# Substitutions in a minibinder against a DUF433 domain-containing protein from Chitinophagaceae

The target was a DUF433 domain-containing protein from Chitinophagaceae, possibly one domain of a longer chain.

Target sequence: MESELYKSIVSNSEVCGGRATIKGTRLTVKTIMEHVIAGDSDEILLEAFPRLTKESLKHCKEFTTLLLDSKTLMNSFDYKNENASIDMIPRKKIRKF

Starting binder, 87 residues: QSPKPLFSAKAKGKIIYIWSFPDRRIIVIAELDSEEEAEELSEIFKKSFPEAEKKFGSKLKKVKFYSLADIDILLGLNAEEILKILQ

Predicted complex (target, then binder):
Amino acid sequence: MESELYKSIVSNSEVCGGRATIKGTRLTVKTIMEHVIAGDSDEILLEAFPRLTKESLKHCKEFTTLLLDSKTLMNSFDYKNENASIDMIPRKKIRKF
Amino acid sequence: QSPKPLFSAKAKGKIIYIWSFPDRRIIVIAELDSEEEAEELSEIFKKSFPEAEKKFGSKLKKVKFYSLADIDILLGLNAEEILKILQ
């Protein structure tokens, strides 16, 4: 029923469709990281989400980094040439996650 | 929209620096040897990505670029898919 993915990050089929969440909450890593990527500070996030802690926020960042650093991660990206002055490193696309 | 790393994280005994460029719709990650290198790369991102390639040519093998859509897909995966990636 509940799978431990990374430290306090879990997957429970009865919680948020089995997406990665912080254990004991309904906070998905996706929601938290969308705010982080948008540039919201740790202080803003901790204030906005009472169930979020400094530790679980750190775990969200670490978990996301582990996924991004994985050898099996595919490159599904083809940057539009509005910034054509940079060469992008392509990745293989894995069609089934 | 800061040119400095958004955060860094330890992954498998190495330190990975993450930048977010929402106006370009990309996330960049880089395994770097020091915070000094992260500052140098950040200043180059501030100017131009082609200059980043020139300055860090051989080190760009450790630099990975992701779309925001890639991030959305990854963070929406189920446990089986995630564990396959993490192994």

The structures and the effects on binding described here were all computed, and are best read as reasonable guesses rather than measurements.

## Y66→D

Y66 sat on strand 4 of the binder. Its side chain hydrogen-bonded to the backbone of the target's L68 and packed against the target's L68 and L73. The substitution replaced this large aromatic residue with a small, negatively charged aspartate.

The mutant was predicted to bind far more weakly, and the starting design was kept. The model could not place this mutant on the target with any confidence, so its contacts cannot be compared one by one. The likely reason is that a charged side chain is a poor partner for two leucines.

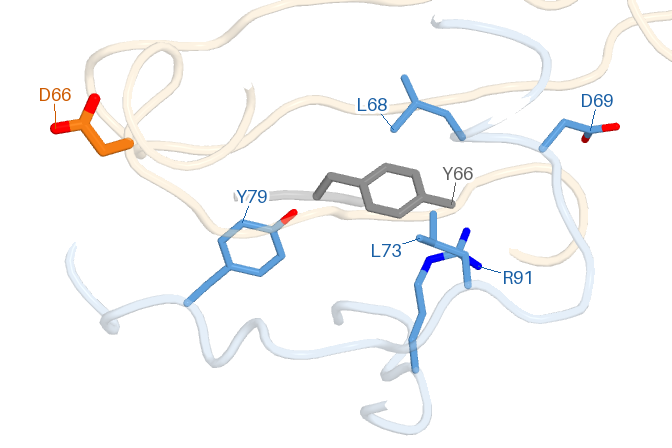
Close-up of Y66→D laid onto the earlier design's pose, with the old side chain in gray, the new one in orange and the target's L68, D69, L73, Y79 and R91 in blue. Only one of the repeated predictions is pictured each time, with dashes for its possible hydrogen bonds; a bond that most other predictions lack is treated as absent in the text.

## Y66→F

The same tyrosine was next replaced by phenylalanine, which keeps the aromatic ring but lacks the hydroxyl group. At stake was the hydrogen bond to the backbone of the target's L68, alongside the packing on L68 and L73.

Predicted binding was improved, and Y66→F was carried forward into the best design so far. F66 still packed against the target's L68 and L73, while the hydrogen bond was gone. The contacts show only a loss, so they do not explain the gain; they do suggest that the ring mattered more here than the hydroxyl.

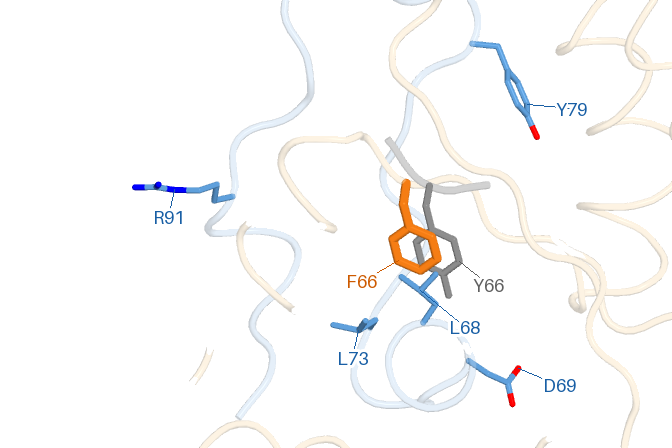
Close-up of Y66→F with the target's L68, D69, L73, Y79 and R91.

## S20→I, I29→N and F65→Y

This mutant combined three substitutions on neighboring strands of the binder. S20, on strand 2, hydrogen-bonded to the backbone of the target's I37 and packed on that residue. I29, on strand 3, packed on the target's L68 and D69. F65, on strand 4, packed on the target's F77 and Y79, and its backbone hydrogen-bonded to N75.

Together the three were predicted to be strongly deleterious, and none was kept. I20 still packed on the target's I37 but had lost the hydrogen bond, N29 only grazed L68 and D69, and Y65 kept Y79 alone. The binder also shifted, bringing its K64 and F66 against the target's M74. Polar asparagine probably suited L68 less well than isoleucine had, but the three effects cannot be separated.

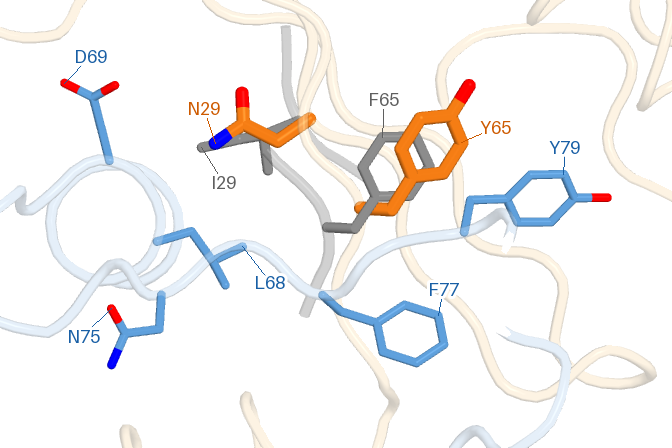
Close-up of F65→Y and I29→N with the target's L68, D69, N75, F77 and Y79.

## F49→I

F49, on helix 2 of the binder, packed against the target's Y79. Isoleucine is also apolar, but it is smaller and has no aromatic ring.

Predicted affinity was essentially unchanged, and the best design so far kept its phenylalanine. I49 made no lasting contact with the target, and in the shifted pose the binder's F65 also lost its packing on Y79. The contact between F49 and Y79 therefore seems to have contributed little to the prediction.

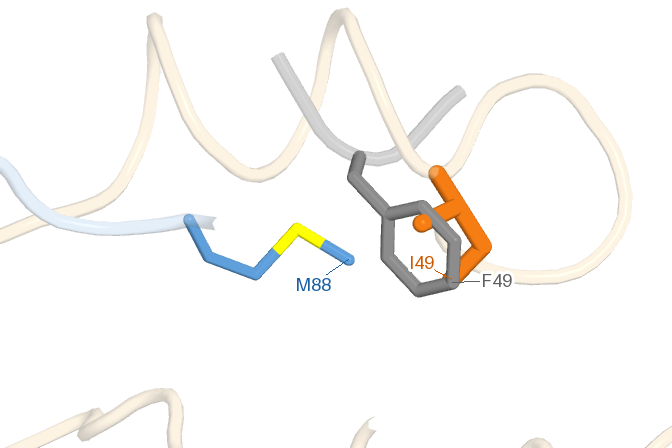
Close-up of F49→I, with the old binder laid onto the new pose and the target's M88 drawn.

## A11→V and P50→D

A11, on strand 1 of the binder, packed on the target's L66. P50, on helix 2, lay at the margin of the interface, just within reach of the target's Y79. The mutant paired a larger apolar side chain at position 11 with a negative charge at position 50.

The pair was predicted to be beneficial, and both substitutions were carried forward. V11 packed on the target's E62 as well as L66, whereas D50 made only slight contact with D87. With the change in pose, the binder's I26 came to pack on Y79 and its D70 on F77, while F49 let go of Y79. The extra bulk of valine may have helped by filling more of the space beside L66, though the pair was never split.

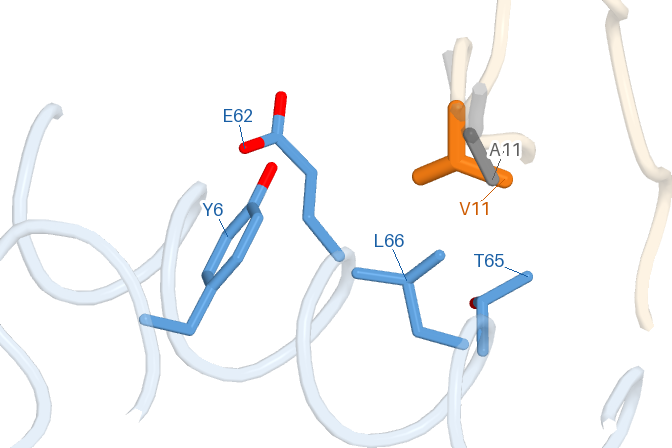
Close-up of A11→V with the target's Y6, E62, T65 and L66.

## L6→I, I18→L and D72→S

L6, on strand 1 of the binder, packed on the target's V36 and I37. I18, on strand 2, made marginal contact with T65. D72, on helix 3, formed a salt bridge with the target's K30 and packed on it, but also lay close to E34, which carries the same negative charge.

The modelled interface improved, and all three substitutions joined the best design so far. I6 kept V36 but not I37, L18 lightly touched L68 instead of T65, and S72 hydrogen-bonded to K30. The binder's I71 also gained packing on L68. Relief of the repulsion between D72 and E34 is a plausible cause, but the gain belongs to the three changes as a group.

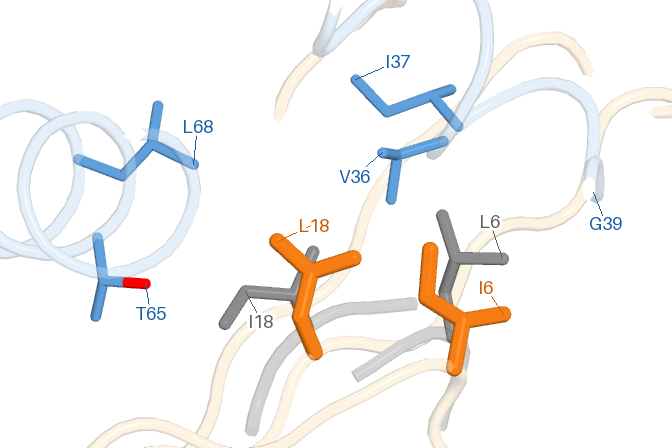
Close-up of L6→I and I18→L with the target's V36, I37, G39, T65 and L68.

## V11→W

V11, on strand 1 of the binder, packed on the target's E62 and L66. Tryptophan, also largely apolar, is much larger.

This mutant was predicted to bind far more weakly, and V11 was retained. W11 still packed on the target's L66 but no longer on E62. Nearby, I6 lost V36, and F7 lost M33 and V36 while gaining E62. New packing of the binder's L18 on T65 and P22 on A38 did not make up for this. Tryptophan was probably too large for the space, pushing strand 1 out of place.

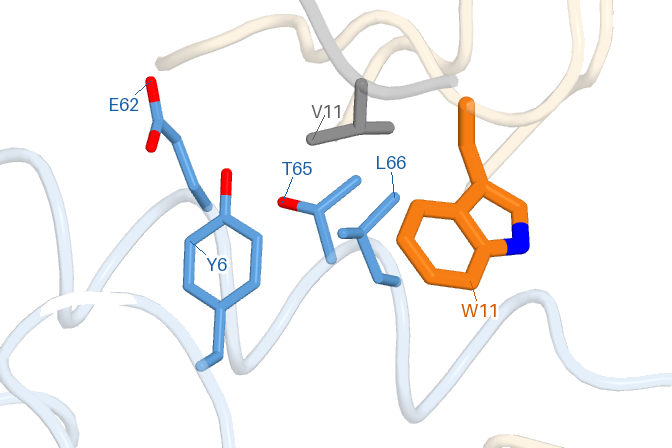
Close-up of V11→W with the target's Y6, E62, T65 and L66.

## I29→W and S58→D

I29, on strand 3 of the binder, packed on the target's L68 and D69. S58, in a loop, had no lasting contact with the target. This mutant placed a large aromatic residue at the first position and a negative charge at the second.

Predicted affinity fell sharply, and neither substitution was kept. W29 still packed on the target's L68 and D69, and D58 came to the edge of M74 and Y79. The binder's I6 gained I37, but its I16 lost D69. These modest changes do not account for so large a drop; the bulk of tryptophan may have been hard to fit, but S58→D cannot be excluded as a cause.

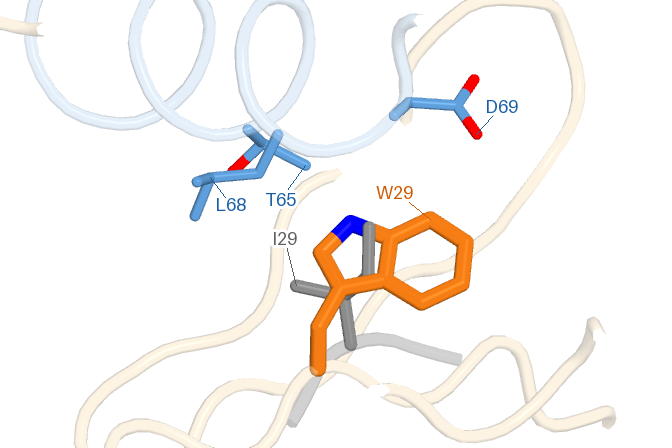
Close-up of I29→W with the target's T65, L68 and D69.

## L68→F

L68 of the binder, at helix 3, made only slight contact with the target's I37. Phenylalanine offered a larger, aromatic side chain.

The mutant was predicted to bind more tightly and became the best design so far. F68 packed firmly on the target's I37. The binder's L75 added a contact with V29, and S72 exchanged its hydrogen bond to K30 for one to E34. The larger apolar surface of phenylalanine is the likely source of the gain.

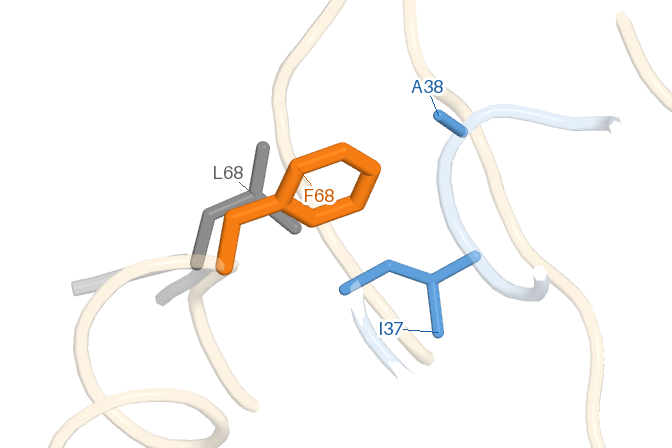
Close-up of L68→F with the target's I37 and A38.

## F66→Y

This substitution restored the tyrosine of the starting design on strand 4. In the best design so far, F66 packed on the target's L68.

Predicted binding was unchanged, and F66 stayed. Y66 regained the hydrogen bond to the backbone of the target's L68 and packed on L68, L73 and F77. Even with these added contacts there was no gain, so the hydroxyl again appeared to be worth little.

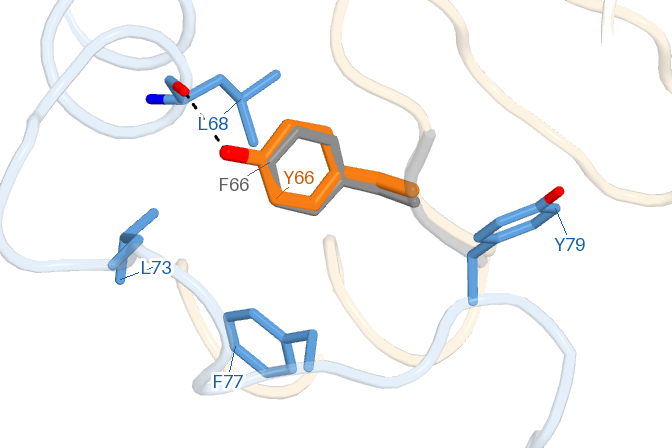
Close-up of F66→Y with the target's L68, L73, F77 and Y79.

## E53→V

E53, on helix 2 of the binder, hydrogen-bonded to the target's Y79 and packed on it. Valine is apolar and cannot form that hydrogen bond through its side chain.

The substitution was predicted to be neutral, and E53 was kept. V53 lost Y79 and only brushed the target's F77 and I86 in a somewhat shifted pose. The hydrogen bond to Y79 thus seems to have added little.

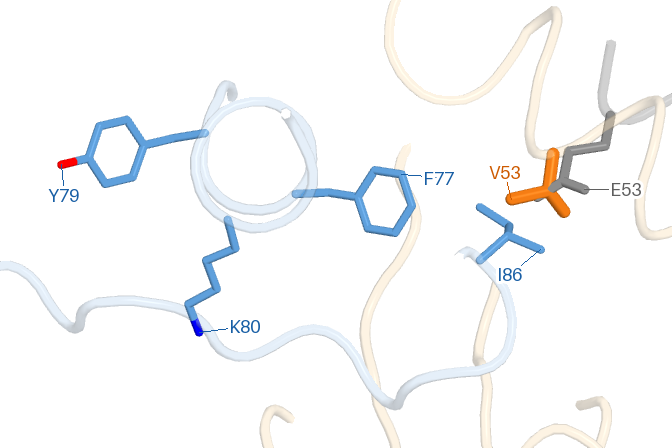
Close-up of E53→V with the target's F77, Y79, K80 and I86.

## E53→Y

The same glutamate, with its hydrogen bond to and packing on the target's Y79, was then replaced by tyrosine, a large aromatic residue.

Again the mutant was predicted to bind about as well as the best design so far, which was left as it was. Y53 settled into no lasting contact with the target. Position 53 probably lies where the interface depends little on the side chain.

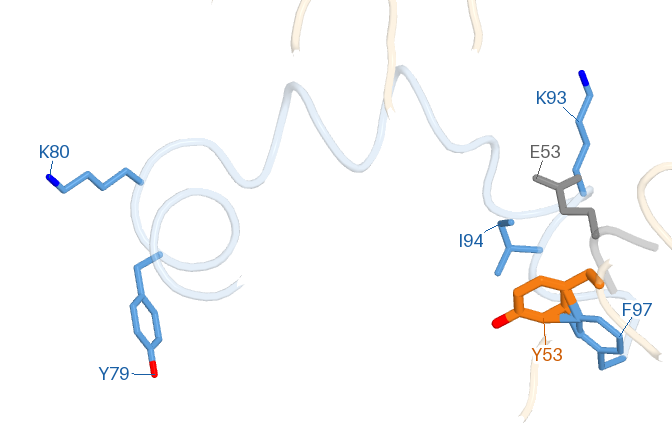
Close-up of E53→Y with the target's Y79, K80, K93, I94 and F97.

## D70→L, G76→N and I85→E

D70 and G76 both belonged to helix 3 of the binder. D70 packed on the target's F77, and G76 lay at the edge of R19 and K30. I85, on helix 4, packed on the target's L67, and its backbone hydrogen-bonded to S70.

Predicted binding was reduced, and all three substitutions were dropped. L70 still packed on F77, and N76 gained a hydrogen bond to R19 and packing on R19 and K30. E85, however, lost L67 and the backbone hydrogen bond to S70, packing on L73 instead. The binder's K64 also lost its hydrogen bond to the backbone of D69. A charged glutamate in place of an apolar isoleucine is the likeliest culprit, though it was not tested alone.

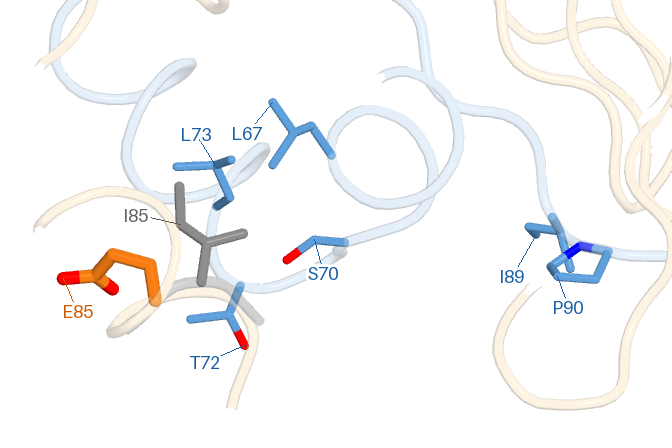
Close-up of I85→E with the target's L67, S70, T72, L73, I89 and P90.

## L75→Y and L86→K

L75, on helix 3 of the binder, packed on the target's V29, K30, M33 and F63. L86, on helix 4, packed on L66 and L67. One leucine became a larger, partly polar tyrosine, the other a positively charged lysine.

The modelled interface deteriorated severely, and both leucines were retained. Y75 kept V29, K30 and M33, and exchanged F63 for packing on and a hydrogen bond to T64. K86 lost both leucines and only skimmed the target's L5. The binder's I71 lost I37, S72 lost its hydrogen bond to E34, and I85 lost its backbone hydrogen bond to S70. Lysine's charge probably fitted poorly beside L66 and L67, but the share of each substitution is unknown.

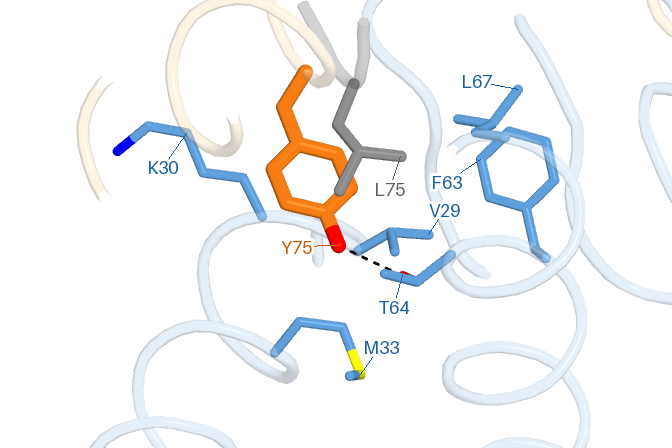
Close-up of L75→Y with the target's V29, K30, M33, F63, T64 and L67.

## K64→E, F68→Y and L77→A

K64, on strand 4 of the binder, hydrogen-bonded to the backbone of the target's D69 and packed on M74. F68, at helix 3, packed on I37, and L77, in a loop, packed on I89.

Together these substitutions were predicted to be deleterious, and the best design so far remained unchanged. E64 kept M74 but lost the hydrogen bond to D69. Y68 still packed on I37 and added a hydrogen bond to its backbone, while A77 lost I89 and only grazed R19. Elsewhere, the binder's I6 gained I37, I71 lost it, and S72 lost its hydrogen bond to E34. Placing a negative charge near D69 may have done the harm, although the smaller side chain at position 77 could also have contributed.

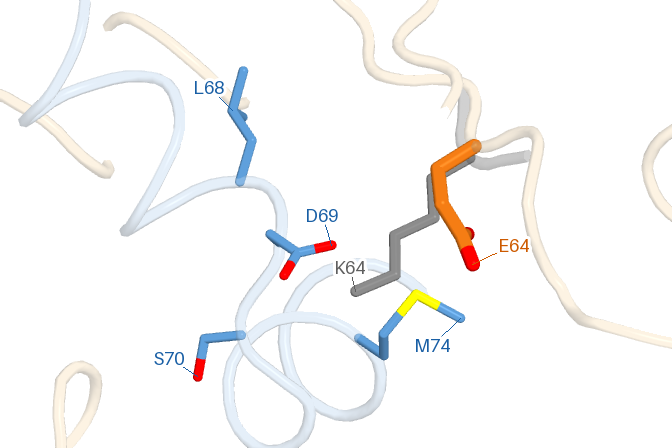
Close-up of K64→E with the target's L68, D69, S70 and M74.

## I73→V and L75→E

Both residues lay on helix 3 of the binder. I73 packed on the target's S85 and I89, and L75 on V29, K30, M33 and F63.

This mutant was predicted to bind far more weakly, and neither substitution was kept. V73 made no lasting contact with the target. E75 formed a salt bridge with K30 and packed on R19 and K30, but lost V29, M33 and F63. The binder's R25 and F68 gained contacts with M88, whereas S72 lost its hydrogen bond to E34 and I85 its backbone hydrogen bond to S70. The new salt bridge apparently did not repay the lost apolar packing, although I73→V may have added to the damage.

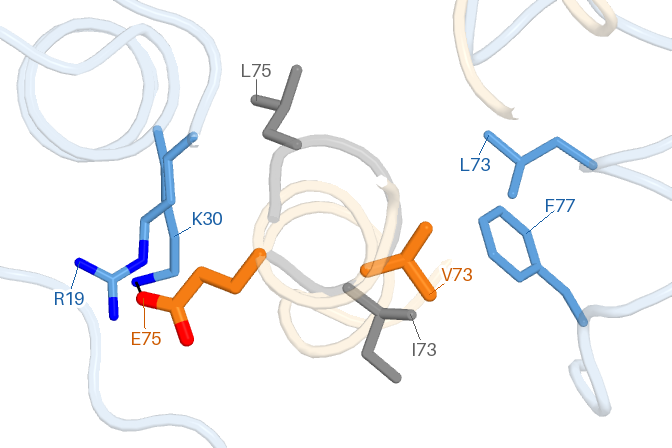
Close-up of L75→E and I73→V, with the old binder laid onto the new pose and the target's R19, K30, L73 and F77 drawn.

## The final design

The overall best was the design reached with L68→F. It differed from the starting binder by L6→I, A11→V, I18→L, P50→D, Y66→F, L68→F and D72→S, and was predicted to bind far more tightly.

Final binder sequence: QSPKPIFSAKVKGKIIYLWSFPDRRIIVIAELDSEEEAEELSEIFKKSFDEAEKKFGSKLKKVKFFSFADISILLGLNAEEILKILQ

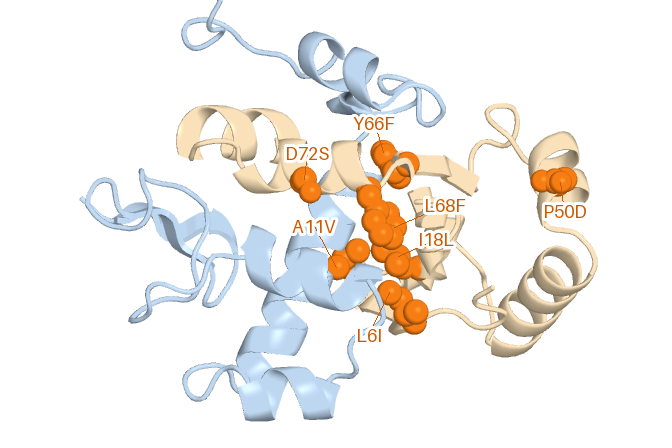
The whole final complex, with the target in pale blue, the binder in pale orange and the side chains that differ from the start as orange spheres.

## What this target wants from a binder

The predictions favored a broad apolar face on the binder. On strand 1, I6, F7 and V11 met the target's V36, M33 and L66. Position 11 called for a side chain of moderate size: valine was part of an improved pair, whereas tryptophan alone was strongly unfavorable. At position 66 an aromatic ring suited the target's L68, with or without a hydroxyl, and aspartate was to be avoided. At position 68, phenylalanine was favored over leucine for packing on I37.

On the helices, the predictions favored keeping L75 against V29, K30, M33 and F63, and I85 and L86 against L67 and its surroundings. Polar or charged replacements there appeared only in weakened mutants, but always alongside other substitutions, so the advice is tentative. The same doubt applies to I29, where asparagine and tryptophan each appeared in a much weaker combination.

Charge seemed useful mainly where the target offered an opposite one. K14 formed a salt bridge with D69, and K64 hydrogen-bonded to the backbone of the same residue; a glutamate at 64 is best avoided, though it was tested only in a group. Serine at position 72, near both K30 and E34, came with an improved group. Positions 49 and 53, facing Y79, tolerated the changes tried, so they appear to be better places for variation than for seeking affinity.